Designing a minibinder against a bacterial DUF2185 domain-containing protein

The target was a bacterial DUF2185 domain-containing protein, with this sequence: MRNKKFPFSDAPNTACFTCCHVLEENKPILYVSYDEDGYWQFLCGGNHKEEDARVVSLVSILNIDETMGDLAELDYGECAEAESITSDWIVSRMNK

The starting design was an 82-residue minibinder: NPANSGRNLAAMRYAEVSSEEGARAFRARLQARADELRRREGDTPRYRRIEELLAAADRYIGQRDFKRVLRLFMQIEALLNQ

Predicted structure:
Amino acid sequence: MRNKKFPFSDAPNTACFTCCHVLEENKPILYVSYDEDGYWQFLCGGNHKEEDARVVSLVSILNIDETMGDLAELDYGECAEAESITSDWIVSRMNK
Amino acid sequence: NPANSGRNLAAMRYAEVSSEEGARAFRARLQARADELRRREGDTPRYRRIEELLAAADRYIGQRDFKRVLRLFMQIEALLNQ
């Protein structure tokens, strides 16, 4: 981990979204998106409201779950979903 | 896909950052939070960085480049939430 190259092309201090369920309730990250405008999101598998939003650094996400580096090659406009922490990621296009 | 409507936090949180009026309103609330940080912690490098980002956002609001404004507001919030 310490000698591992940062897996994202974005800088470690890049701001990204997560939800209070991941950050404060320790729910697993099960939805990841990299939208057309270059915003990363790392969310639990549930539905979200505005007040659930948390903005953190990208490196903070890796501190929560280092396996998020495996999704670093998502292209603009793509998202990935998993049904559980043991399920495969399913990559698809984001809807607007 | 309507099932994914609750999964675009940028669209939810920054919805008003799509017009000059909305962007300036959001900017004002960020300034209030920055002022509180300054009162609590003083003139720190973190506070100075937030002020630099606010000034950059002002320029992009004037240019109506709301995508860049949104990105700058995100950076400011990440610093404020630190």
């Amino acid at each position: 981990m310490r000698n591992k190259k940062f897996p994202f092309s974005d800088a470690p201090n890049t701001a990204c979204f997560t939800c209070c369920h991941v950050l404060e309730e320790n729910k697993p990250i099960l939805y990841v998106s990299y939208d057309e405008d270059g915003y990363w999101q790392f969310l639990c598998g549930g539905n979200h409201k505005e007040e659930d939003a948390r903005v953190v650094s990208l490196v903070s996400i890796l501190n929560i779950d280092e396996t998020m580096g495996d999704l670093a090659e998502l292209d603009y406009g793509e998202c990935a979903e998993a049904e559980s922490i043991t399920s495969d990621w399913i990559v698809s296009r984001m809807n607007k | 896909n309507p099932a994914n409507s609750g999964r675009n936090l940028a669209a939810m949180r920054y919805a008003e950052v799509s017009s000059e009026e909305g962007a300036r309103a959001f900017r004002a609330r960020l300034q209030a939070r920055a002022d509180e940080l300054r009162r609590r912690e003083g003139d720190t490098p973190r506070y100075r960085r937030i002020e630099e980002l606010l000034a950059a956002a002002d320029r992009y609001i004037g240019q109506r480049d709301f995508k860049r404004v949104l990105r700058l507001f995100m950076q400011i919030e990440a610093l404020l939430n630190q």

All structures and changes in binding described here were computational predictions, and none was checked by measurement.

1. According to the prediction, G6Q/M12V/R13K appeared to compromise binding, so the starting design remained the baseline. The binder's loop residue G6 had hydrogen-bonded through its backbone to target H48, whereas glutamine only grazed it. In helix 1, M12 had rested against target H48, K49 and E50, and valine reached only E50. Binder K13 gained contact with target F17 and V55. The losses around H48 may have outweighed that gain, though no replacement was isolated.

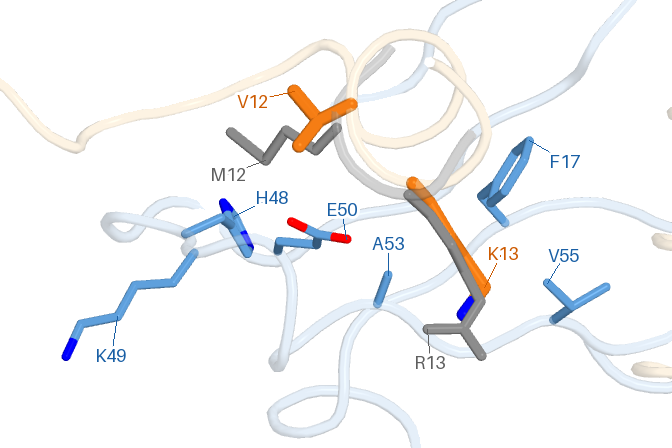
R13K and M12V, with old side chains gray, new ones orange, and target residues including F17, H48, E50 and V55 blue. Only one of the repeated predictions is pictured each time, with dashes for its possible hydrogen bonds; the text counts only contacts that most of the models share.

2. Following N1Q, the binder was expected to hold the target about as tightly as the baseline. Its first residue, in a loop, had only brushed target N95, and glutamine found no lasting partner. This end of the chain probably contributed little, and the replacement was not kept.

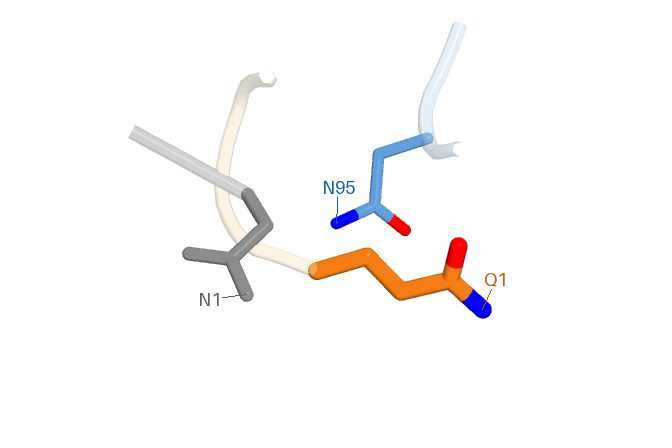
N1Q near target N95, with the old binder laid onto the new pose.

3. As a result of M74I, predicted affinity was lost. From the binder's helix 4, methionine had touched target A15, F17 and Y39, while isoleucine kept A15 and F17 but missed Y39. Both side chains are hydrophobic, so the difference likely lay in the reach of the longer, unbranched methionine, which stayed.

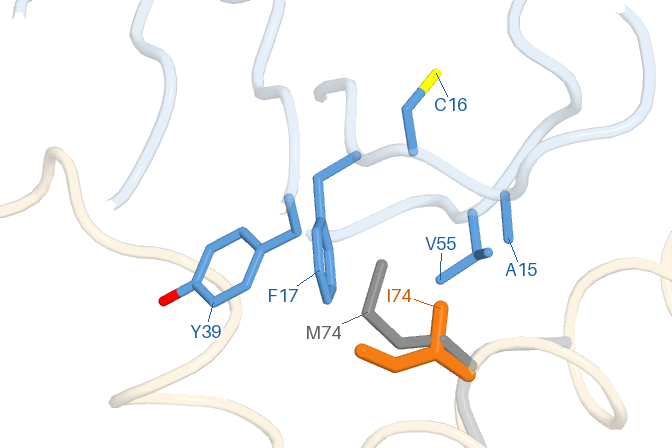
M74I with target A15, C16, F17, Y39 and V55.

4. Binding was modelled for M12A, which hurt it. Alanine in the binder's helix 1 still met target E50 but gave up H48 and K49, just as valine had. Because this replacement came alone, it suggested that methionine's coverage of that target loop mattered. The baseline was unchanged.

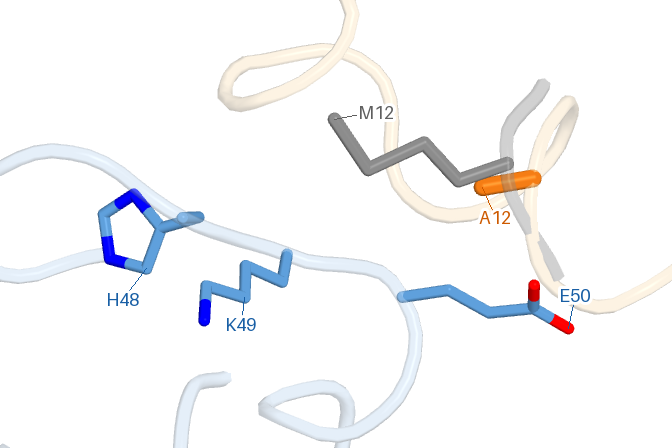
M12A beside target H48, K49 and E50.

5. For N1D/L9R/A10S, the computed effect on binding was strongly unfavorable, and the design was dropped. In helix 1, binder L9 had nestled among target F17, L43, H48 and A53, with binder A10 against target F17 and Y39. The new design could not be placed reliably, so its contacts were unknown. Putting a charge into leucine's largely hydrophobic site was a plausible cause, but the other replacements could have contributed.

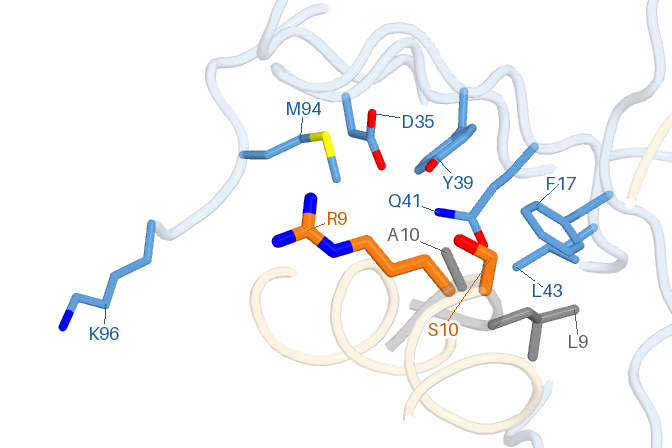
L9R and A10S with target residues including F17, Y39, Q41 and L43.

6. Were the binder to take on M12E, the predicted result would be a loss of binding. Methionine had lain along target H48, K49 and E50, but with glutamate no dependable arrangement of the complex emerged. A carboxylate might have been repelled by target E50, and it offered less nonpolar surface. Methionine was retained.

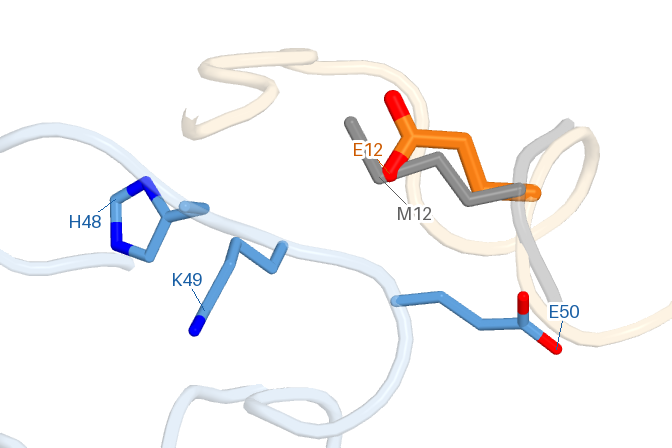
M12E with target H48, K49 and E50.

7. In the calculations, M12W appeared to weaken binding. Tryptophan kept target K49 and E50 but lost H48, and the backbone-to-backbone hydrogen bond between binder G6 and target H48 also disappeared. The rigid ring may have disturbed the fit against that loop, so more bulk was apparently no substitute for methionine. The baseline stood.

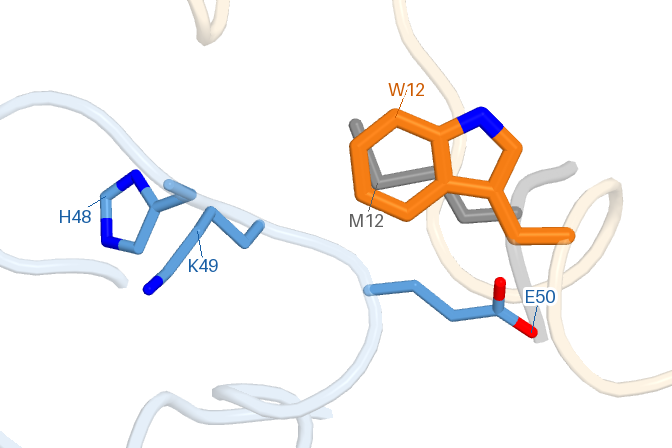
M12W alongside target H48, K49 and E50.

8. Following N1Y/A78F/N81W, the binder was predicted to bind less tightly. All three positions had been at the fringe of contact. Now binder Y1 met target N95 and K96, while in helix 4, F78 covered target A15, V55, V56 and S57, and W81 lay on target R54 and V55. New hydrogen bonds formed too, although binder R71 lost its packing against target Y39. These mostly richer contacts did not explain the outcome, and the design was set aside.

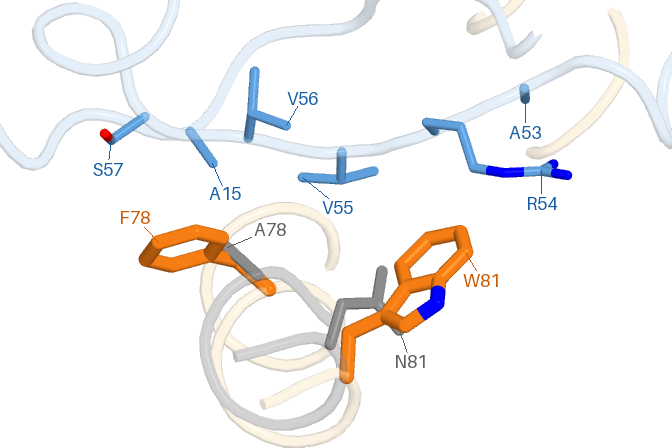
A78F and N81W with target A15 and A53 through S57.

9. As a result of A10I, predicted affinity was gained, and this design became the baseline. Alanine in the binder's helix 1 had touched target F17 and Y39. Isoleucine kept both, added packing against target Q41, and made a hydrogen bond to Q41 through its backbone. The larger hydrophobic side chain probably filled space over the target's strands that alanine had left open.

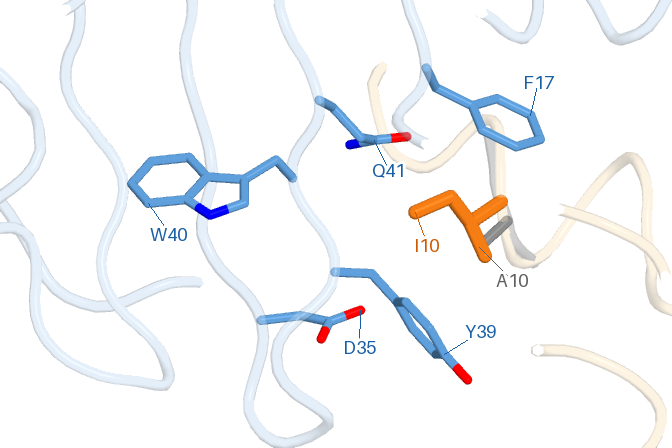
A10I with target F17, D35, Y39, W40 and Q41.

10. Binding was computed for N1Y/Y14V/E77L, which hurt it badly. Binder Y14, in helix 1, had leaned on target F17, and valine lost that contact. In helix 4, leucine met target V55 as E77 had, while binder Y1 only skimmed target N95. Binder I10 and M74 gained contacts, but binder E16 came near the similarly charged target E50. The loss could not be assigned to any one replacement, and none was kept.

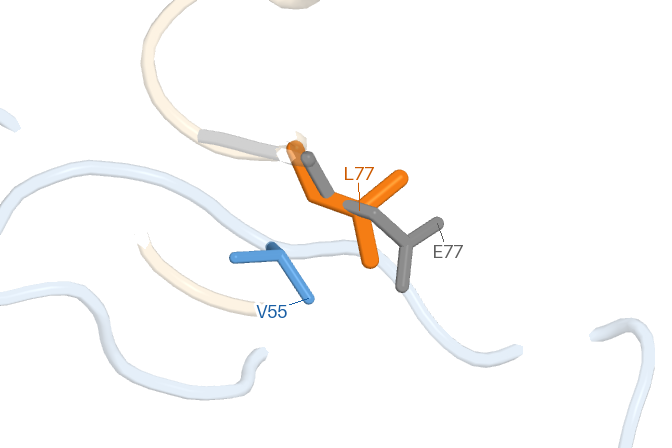
E77L beside target V55.

11. For M12Q, the predicted effect on binding was strongly unfavorable. In the current baseline, binder M12 lay against target K49 and E50, whereas glutamine made only glancing contact with these and H48. Glutamine is close to methionine in length but ends in a polar amide, suggesting that this position needed nonpolar character as well as reach. M12 stayed.

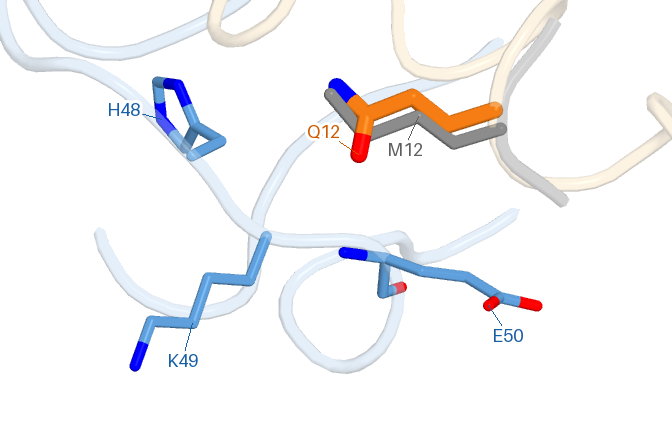
M12Q near target H48, K49 and E50.

12. With R13F/A78V, the modelled result was an improvement in binding, making this the baseline. In helix 1, phenylalanine contacted target F17, as arginine had in the preceding baseline. In helix 4, valine extended alanine's contact with target A15 to V56 and S57. Elsewhere, binder Y14 left target F17, binder M74 reached target C16, and binder E16 settled against target E50 despite their like charges. Neither replacement could be credited alone.

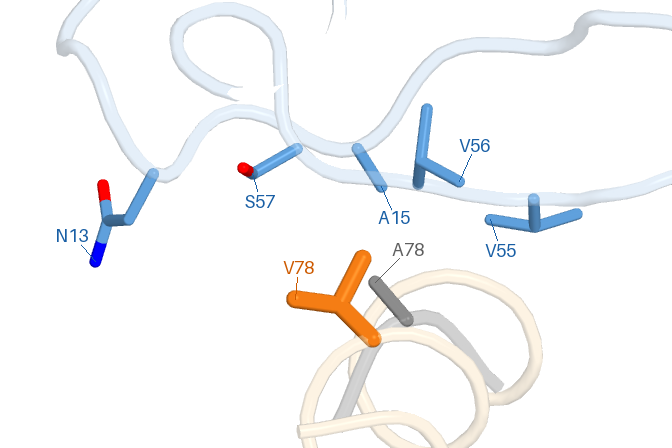
A78V with target N13, A15, V55, V56 and S57.

13. According to the prediction, F13R/V17I/A56R appeared to boost binding, and all three replacements were carried forward. The restored binder R13 still lay against target F17. Binder positions 17, in helix 1, and 56, in helix 3, had no persistent target contact before or after. Binder E16 stopped pressing against target E50, which might have eased repulsion, but the direct contacts offered no clear explanation.

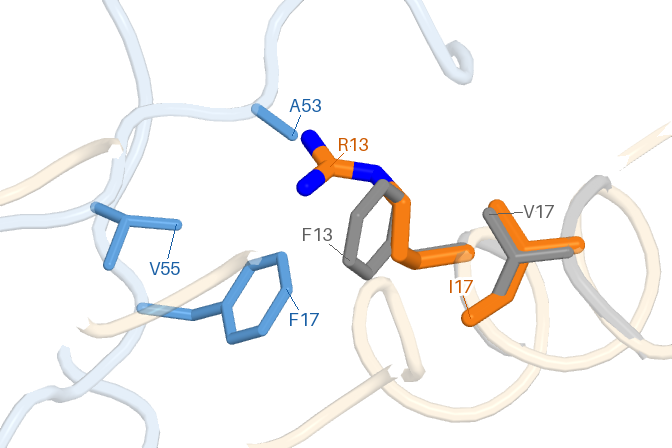
F13R and V17I with target F17, A53 and V55.

14. Following V78A, the binder was expected to bind more tightly, and the baseline moved again. Returning to alanine in helix 4 gave up target S57 while keeping A15 and V56, and binder E77 gained a hydrogen bond to the backbone of target V55. In this background, the smaller side chain may have let the helix sit better against the target strand.

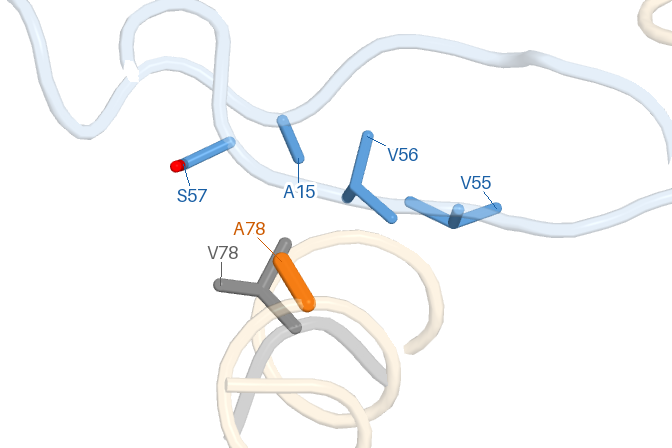
V78A with target A15, V55, V56 and S57.

15. As a result of L9W/R71Q/N81V, much predicted affinity was lost, and the baseline stood. Binder W9 kept leucine's partners and added target T18, C19 and D52. However, binder G6 lost its hydrogen bonds to target H48, and binder M12 left target K49. In helix 4, V81 lacked asparagine's hydrogen bond to the target V55 backbone, while position 71 remained marginal. Tryptophan may have crowded its site, though the lost bond at position 81 could also have mattered.

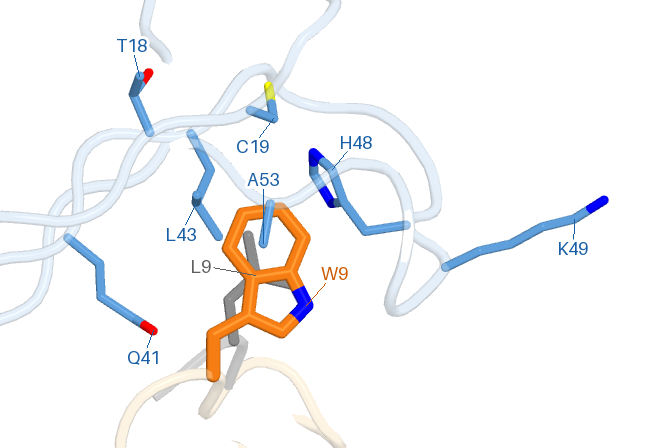
L9W among target residues including T18, C19, L43, H48 and A53.

16. Binding was modelled for L9A/I10M/R13A, which hurt it severely. All three original side chains in the binder's helix 1 had contacted target F17, with L9 also meeting target L43, H48 and A53, and I10 meeting target Y39 and Q41. No trustworthy bound structure emerged for the new design, which was discarded. Trimming two side chains to alanine probably removed central packing, although the individual effects were not separated.

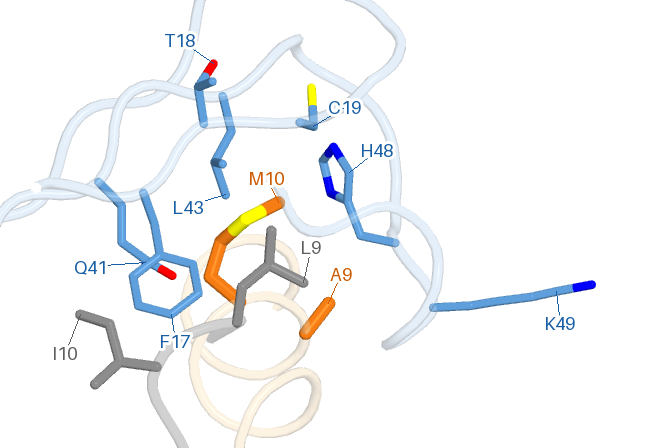
I10M and L9A laid onto the earlier design's pose, with target residues including F17, Q41, L43 and H48.

The best design overall was design 14, predicted to bind far better than the start. Positions 13 and 78 had returned to their original residues, leaving A10I/V17I/A56R as the net change: NPANSGRNLIAMRYAEISSEEGARAFRARLQARADELRRREGDTPRYRRIEELLARADRYIGQRDFKRVLRLFMQIEALLNQ

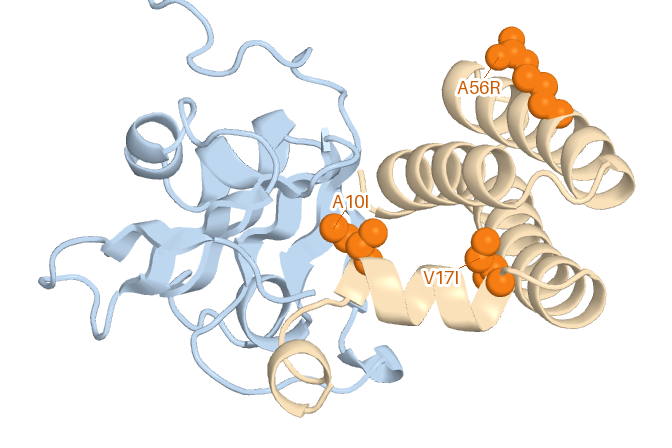
The whole final complex, with the target pale blue, the binder pale orange and side chains that differ from the start as orange spheres.

For this target, the predictions favored a hydrophobic center over its F17 and Y39. The binder supplied leucine at 9, isoleucine at 10 and a long, flexible methionine at 74, supported by R13 and L70. At binder position 12, beside target K49 and E50, methionine fared better than the small, bulky, polar and acidic residues tried alone. Binder I17 and R56 arrived in a favorable design, but their separate roles were unresolved.

Around that center, the favored design had polar anchors. Binder G6 hydrogen-bonded to target H48, and binder R7, never varied, bonded to target Q41 and G45 and formed a salt bridge with target E81. Binder E77 and N81 bonded to the backbone of target V55, with a small alanine preferred at binder position 78 in the final setting. The predictions argued against designs that charged, shrank or enlarged L9, although it was never changed alone, and against bulky aromatics that added contacts while existing packing or hydrogen bonds were lost.